Scientist: The target is large ribosomal subunit protein uL24 from the Patescibacteria group: MKIKINDTVKILSGKDRGKTGKVLHVIAGKNQREREGKVVVEGLNLKYKHIRPKNEREKGQRIMFPYSLPISRVALLCPKCGQTSRVGYKIAENQNTNLKKKTLKQRICKKCQSAV

The starting design is a 65-residue minibinder: GDEEEEEFQEIYFATVLTLGIRLYKKTGSKAAAYEYVRERARVLPEKLQRKLIRKLREFIEKEEQ

Folding the sequences together gives this model.
């Protein structure tokens, strides 16, 4: 399943189960040990980070940021039909007569078959 | 550890860049996007702050071509 930045996803498990949010960042799997990618979802899986003060006159601060989740813990929320679904794709042809045909893949919602 | 800090930096870098780009697209203002990114980037090491500004600039220049 291929999730992209700006997709809307639903959290399937854990603290934020059932909540939805927009994808901010996608982290690819790194190697055979870390084969599953991760995703960062706006407003969800929030964690605090302490930022040390730059000098003695400044107070340290705490910021809150959305941390990553395994991709298996989210599902695409289709913008067309509003259901959670897996992403499929279909082959599309470039019909520009001045260029060679190229195989293009278009993501589709497997439930309503709409482009996503 | 070092791995935890590195992951934070990666995620935070990407988050700020994505939100800065969205702000640029929403408002059409380079200045607003740069200001947003500069203020948020202060928590990152200076090397990453410069990289973040460079990435935002590259996106904007490509978009305006």
């Amino acid at each position: 399943m291929k999730i992209k930045i700006n997709d809307t996803v639903k959290i399937l498990s854990g603290k934020d189960r059932g909540k939805t949010g927009k994808v901010l960042h996608v982290i690819a799997g790194k190697n055979q040990r870390e084969r599953e990618g991760k995703v960062v979802v706006e407003g969800l899986n929030l964690k605090y980070k302490h930022i040390r003060p730059k000098n003695e006159r400044e107070k340290g601060q705490r910021i809150m940021f959305p941390y990553s989740l395994p991709i298996s813990r989210v599902a695409l929320l289709c913008p067309k039909c509003g259901q959670t679904s897996r992403v499929g794709y279909k082959i599309a042809e470039n019909q520009n007569t001045n260029l060679k045909k190229k195989t293009l893949k278009q993501r589709i919602c497997k439930k309503c078959q709409s482009a996503v | 550890g070092d791995e935890e800090e590195e992951e934070f930096q990666e995620i935070y870098f990407a988050t700020v860049l994505t939100l800065g780009i969205r702000l640029y697209k929403k408002t059409g203002s380079k200045a607003a996007a740069y200001e947003y990114v500069r203020e948020r980037a202060r928590v990152l090491p200076e090397k990453l702050q410069r990289k973040l500004i460079r990435k935002l600039r590259e996106f904007i220049e490509k978009e305006e071509q």

Colleague: The structures, and every verdict on whether binding rises, falls or holds, are computed rather than measured.

Scientist: The first step is Arg22Ser. In the binder's first helix, Arg22 forms a salt bridge with target Glu42, hydrogen-bonds to Asn6 and the Val23 backbone, and lies against the target's like-charged Lys22. If the starting design acquires this mutation, which way does binding move?

Colleague: Sharply downward, most likely. The variant cannot be placed reliably on the target. Serine is short and uncharged, so it presumably cannot replace arginine's polar links.

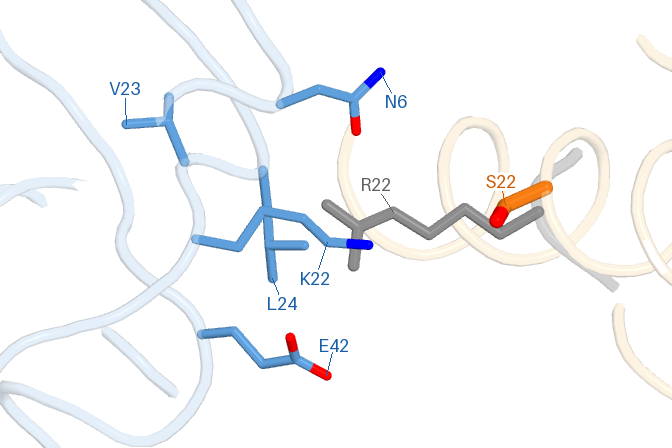
Arg22Ser is shown with target Asn6, Lys22, Val23, Leu24 and Glu42, with the old side chain gray, the new one orange and target residues blue. These views use one predicted model apiece and draw its polar contacts as dashes; a bond that most other predictions lack is treated as absent in the text.

Scientist: Binder Glu10 only grazes target His25 and Ile27. Is binding lower or higher after Glu10Leu?

Colleague: Much lower, by prediction. The leucine finds no lasting partner on the target. Since the glutamate touches so little, the contacts don't explain a loss this large.

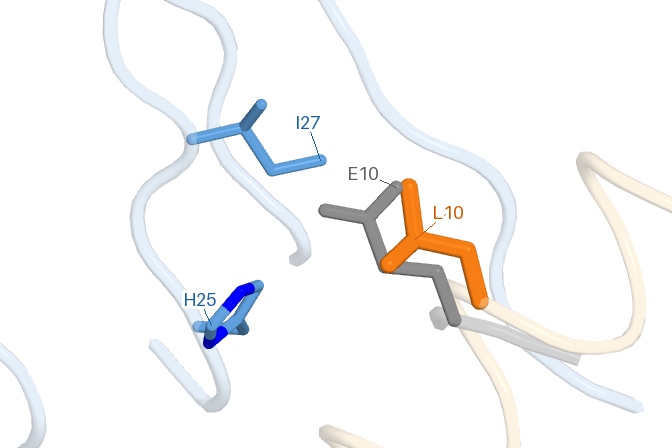
Glu10Leu is shown with target His25 and Ile27.

Scientist: Binder Phe8 rests against target Lys49, Ile63 and Phe65. Does the Phe8Leu variant bind less or more avidly than the running best?

Colleague: Far less avidly, the predictions say, and no dependable bound arrangement emerges. Leucine is also hydrophobic, so this patch may need the size and flat face of a ring.

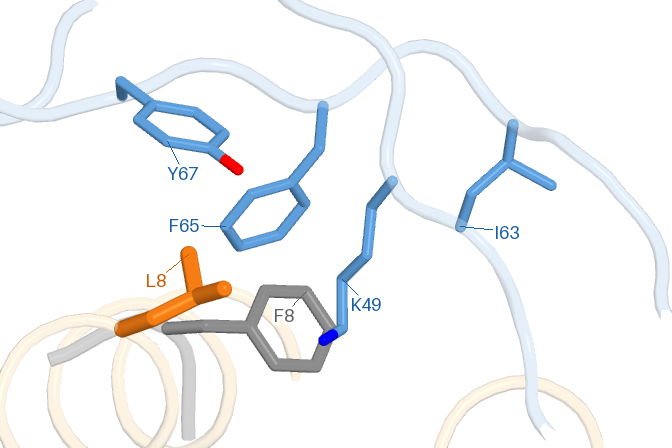
Phe8Leu is shown with target Lys49, Ile63, Phe65 and Tyr67.

Scientist: Binder Thr15 sits against target Leu24. Does Thr15Ala strengthen the binder's hold?

Colleague: Yes, predicted binding strengthens, and this becomes the running best. Ala15 keeps target Leu24 and adds Phe65. Binder Tyr12 also gains Phe65, while binder Glu7 and Ile11 stop packing against target Tyr67. A small side chain with no hydroxyl probably lets the helix settle more snugly onto this nonpolar surface.

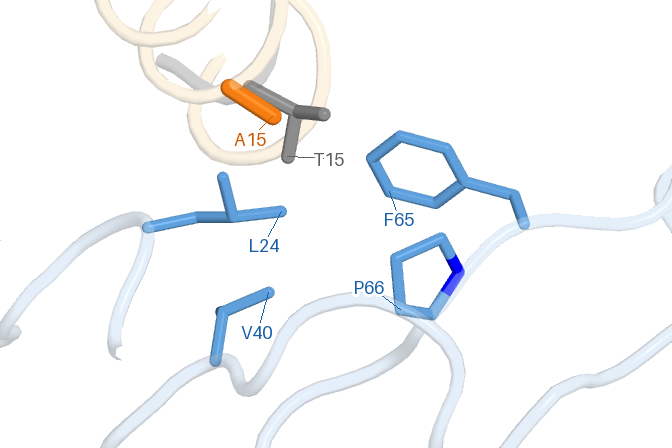
Thr15Ala is shown with target Leu24, Val40, Phe65 and Pro66.

Scientist: Binder Tyr12 now touches target Ile63 and Phe65. Tell me whether Tyr12Phe affects binding.

Colleague: It doesn't appear to in the predictions, so tyrosine stays. Phenylalanine keeps the contact with Ile63 and loses the one with Phe65. The hydroxyl seems dispensable as long as the ring remains.

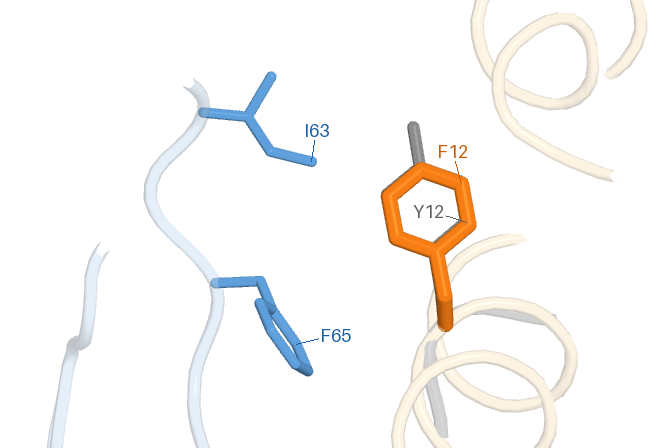
Tyr12Phe is shown with target Ile63 and Phe65.

Scientist: Arg22Lys replaces the binder arginine that reaches target Asn6, Lys22, Val23 and Glu42. How does its affinity compare with that of the running best?

Colleague: It is predicted to fall far short. The new lysine holds no stable contact, and the binder shifts. Its Ala15 leaves target Leu24 and Phe65, and its Thr18 loses a hydrogen bond to the Leu24 backbone, though its Glu7 gains one to the backbone of target Ser68. Positive charge alone seems insufficient, perhaps because arginine's longer, forked side chain can engage several partners at once.

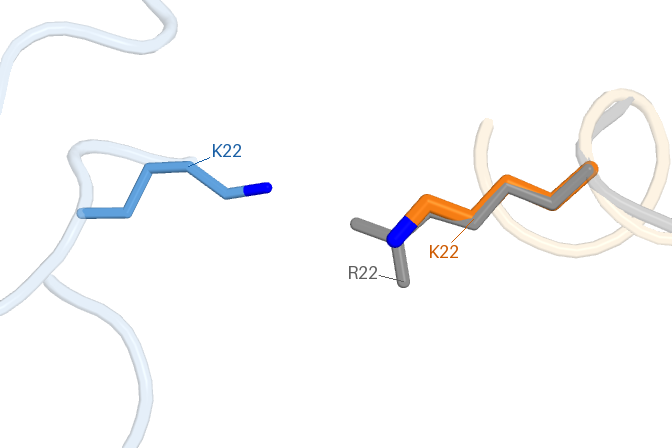
Arg22Lys is shown with target Lys22, with the old binder laid onto the new pose.

Scientist: Binder Ala14 lies against target His25. Suppose the running best acquires Ala14Asp: where does binding go?

Colleague: Steeply downward, it is predicted, with no trustworthy placement of the binder. There may be too little room here for a larger side chain, especially a charged one that is costly to take out of water.

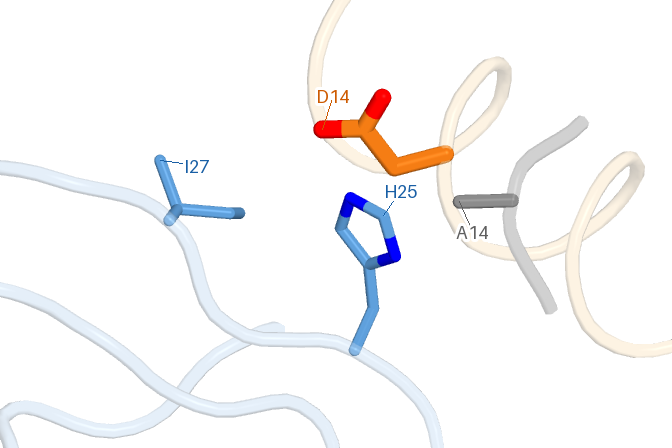
Ala14Asp is shown with target His25 and Ile27.

Scientist: Ala14Gly removes the methyl group that meets target His25. Is binding lower or higher afterward?

Colleague: Higher, as modelled, so Gly14 joins Ala15 in the running best. The glycine only brushes target Leu24 and His25, but its neighbours adjust. Binder Glu10 now rests on target Ile27, binder Ile11 trades Ile27 for Tyr67, and binder Thr18 reaches target Ile5. Glycine usually costs helix stability, but here the freed space may allow a better overall fit.

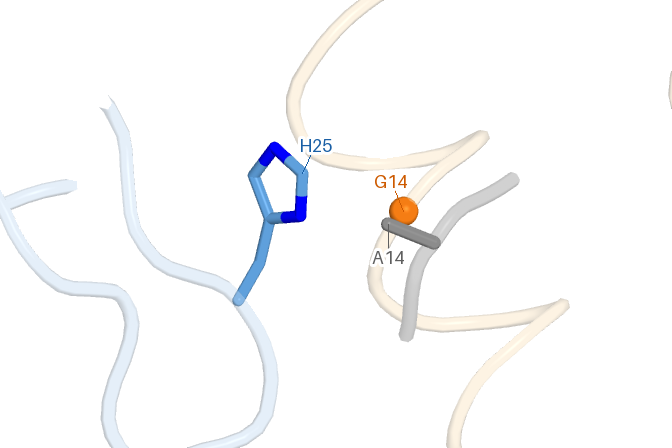
Ala14Gly is shown with target His25.

Scientist: In this design, binder Arg22 still engages target Asn6, Lys22 and Glu42. Does the Arg22Leu variant bind less or more avidly?

Colleague: Much less avidly, by computation. Leucine just skims target Asn6 and Lys22, and the hydrogen bond and salt bridge are gone. Taken with serine and lysine, this suggests that the site needs arginine's combination of reach, charge and hydrogen bonding.

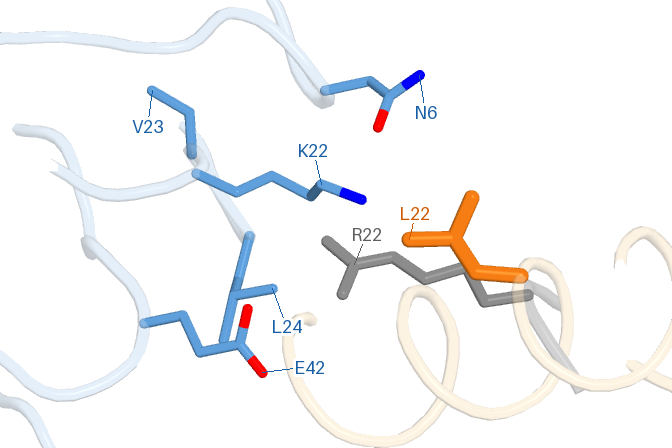
Arg22Leu is shown with target Asn6, Lys22, Val23, Leu24 and Glu42.

Scientist: Binder Ile11 nestles among target Val40, Phe65 and Tyr67. Does Ile11Val tighten the hold?

Colleague: No, predicted binding gets weaker. Valine keeps Val40 and Phe65 but misses Tyr67, and binder Glu10 comes away from target Ile27. Being one carbon smaller, valine probably underfills this hydrophobic patch.

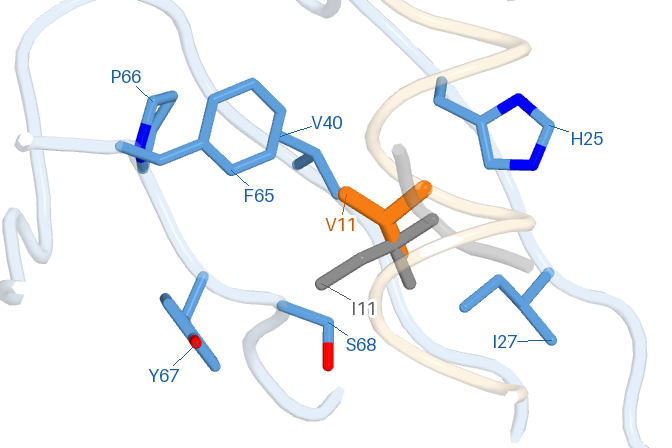
Ile11Val is shown with target His25, Ile27, Val40, Phe65, Pro66, Tyr67 and Ser68.

Scientist: Binder Glu5, near the start of the first helix, makes a salt bridge with target Lys49. Tell me whether Glu5Leu affects binding.

Colleague: It seems to: modelled binding weakens. Leucine hardly meets Lys49, although binder Phe8 picks up target Tyr67. The missing charge pair is the likely cost.

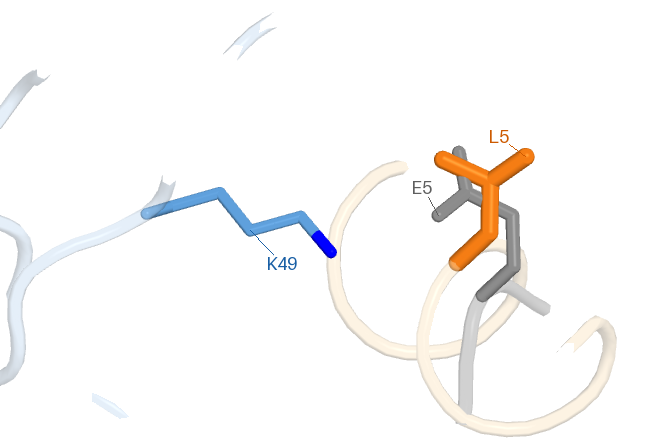
Glu5Leu is shown with target Lys49.

Scientist: The next step, Glu5Asp, changes that same partner of target Lys49. How does this variant compare with the running best in affinity?

Colleague: The predictions match closely, and Glu5 stays. Aspartate preserves the salt bridge, and binder Phe8 again gains target Tyr67. Since both mutations at this position share that gain, the comparison points to negative charge mattering more than side-chain length.

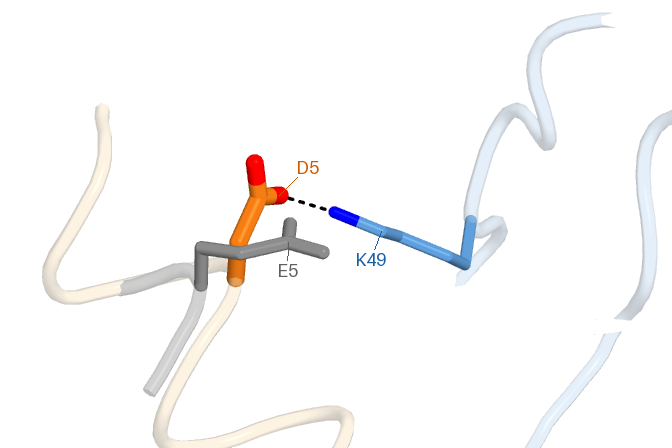
Glu5Asp is shown with target Lys49.

Scientist: Binder Phe8 lies against target Lys49, Ile51 and Phe65 in the running best. If this design acquires Phe8Leu, which direction does binding take?

Colleague: A long way down, the predictions suggest. Leucine touches target Lys49, Phe65 and Tyr67, but not Ile51. Binder Ile11 swaps Tyr67 for target Ile27, while binder Glu10 loses Ile27 and binder Ala15 loses Phe65. The ring may help seat this whole stretch of helix, which would fit the loss in both backgrounds.

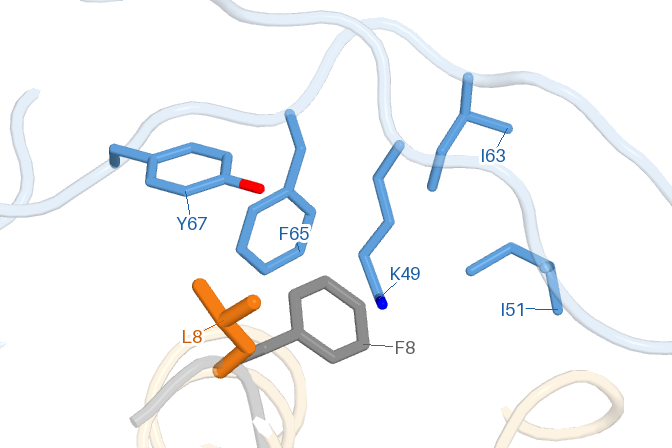
Phe8Leu is shown with target Lys49, Ile51, Ile63, Phe65 and Tyr67.

Scientist: Ile11Tyr puts a ring where the binder's isoleucine meets target Val40, Phe65 and Tyr67. Is binding then lower or higher?

Colleague: It is expected to be far lower. The tyrosine contacts target Ile27, Val40 and Phe65, but not Tyr67. Binder Glu7 loses its hydrogen bond to target Ser68, and binder Glu10 loses Ile27. Tyrosine is probably too bulky for a space where valine seems too small.

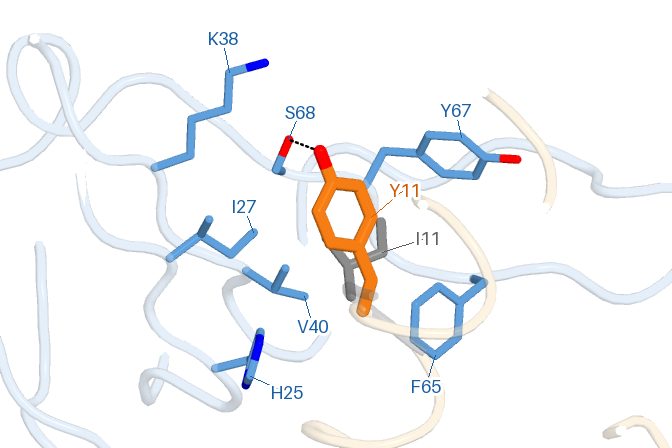
Ile11Tyr is shown with target His25, Ile27, Lys38, Val40, Phe65, Tyr67 and Ser68.

Scientist: Binder Ala15 is tucked against target Leu24 and Phe65. Is the Ala15Arg variant a less or more avid binder than the running best?

Colleague: Far less avid, by prediction, and its position on the target is uncertain. A long, charged side chain presumably cannot fit a nonpolar spot that favors alanine even over threonine.

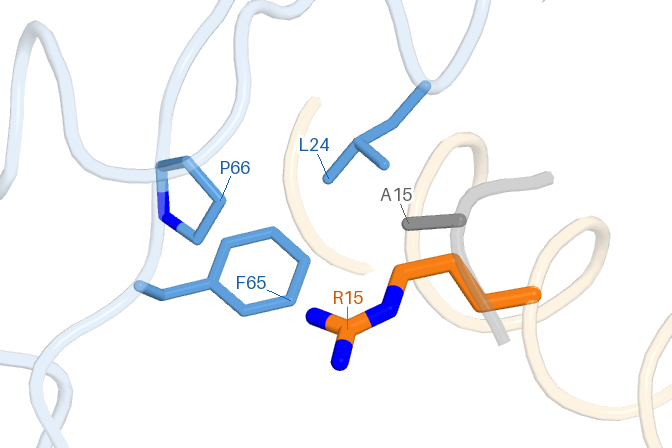
Ala15Arg is shown with target Leu24, Phe65 and Pro66.

Scientist: Binder Glu10 leans on target Ile27. Does Glu10Lys strengthen the binder's grip?

Colleague: No, computed binding gets weaker. Lysine makes only glancing contact with target His25 and Ile27, and binder Ile11 moves from target Tyr67 to Ile27. Reversing the charge may be unfavorable near this lysine-rich target, though Glu10 has no salt bridge with it to lose.

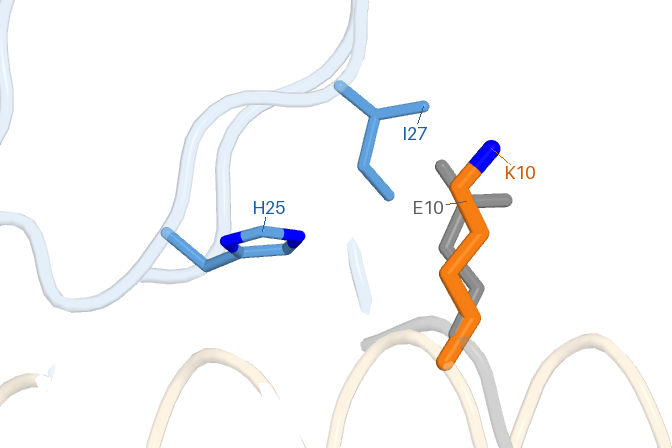
Glu10Lys is shown with target His25 and Ile27.

Scientist: Binder Tyr12 covers target Ile63 and Phe65. Tell me whether Tyr12Asp changes binding.

Colleague: It seems to: predicted binding weakens greatly, and no convincing bound arrangement is found. Given that phenylalanine is tolerated, the likely problem is replacing a ring with a short, charged group beside hydrophobic residues.

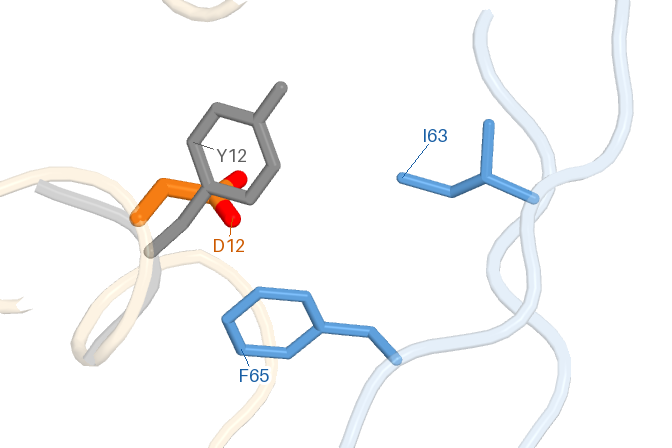
Tyr12Asp is shown with target Ile63 and Phe65, with the variant laid onto the earlier design's pose.

Scientist: With binder Glu10 resting on target Ile27 in this background, how does the Glu10Leu variant compare with the running best in affinity?

Colleague: It falls far short in the predictions. Leucine loses Ile27 and only grazes target His25. As lysine costs less, the position may prefer a polar side chain, ideally an acidic one, but the contacts leave the size of the drop unexplained.

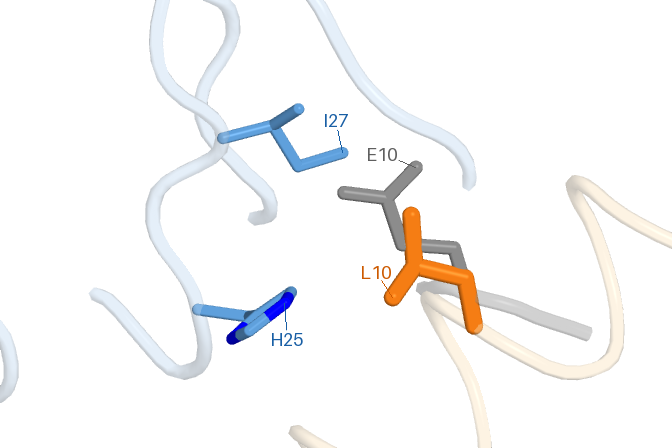
Glu10Leu is shown with target His25 and Ile27.

Scientist: Which design comes out best overall?

Colleague: The one carrying Thr15Ala and Ala14Gly. It is predicted to bind far better than the start, with a confidently modelled interface. Its sequence is: GDEEEEEFQEIYFGAVLTLGIRLYKKTGSKAAAYEYVRERARVLPEKLQRKLIRKLREFIEKEEQ

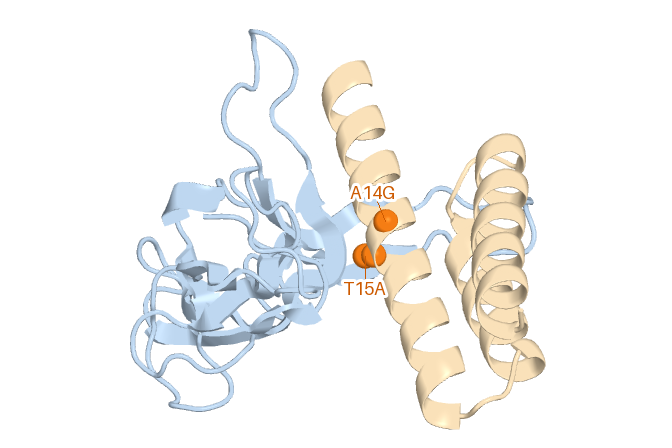
The final complex is shown with the target pale blue, the binder pale orange and the changes from the start, Ala14Gly and Thr15Ala, as orange spheres.

Scientist: So what does this target want from a binder?

Colleague: The predictions favor a helix with a closely fitted hydrophobic face. It presents Phe8 to target Lys49, Ile51 and Phe65, Ile11 to target Val40, Phe65 and Tyr67, and an aromatic ring at position 12 to target Ile63. Beside these it needs very small residues, glycine at 14 and alanine at 15, facing target Leu24, His25 and Phe65.

Polar anchors flank that face. At one end, binder Arg22 engages target Asn6 and Glu42. At the other, either acidic residue at position 5 pairs with target Lys49. Glutamate is also favored at 10, for less clear reasons.

Other contacts are modelled but untested by mutation. Binder Glu7 hydrogen-bonds to target Ser68, and binder Thr18 and Leu19 meet target Leu24. In the binder's second helix, Arg42 and Val43 reach target Lys54 and Ile51, respectively.

The predictions argue against serine, lysine or leucine at 22, leucine at 5, 8 or 10, lysine at 10, valine or tyrosine at 11, aspartate at 12, and added bulk or charge at 14 and 15.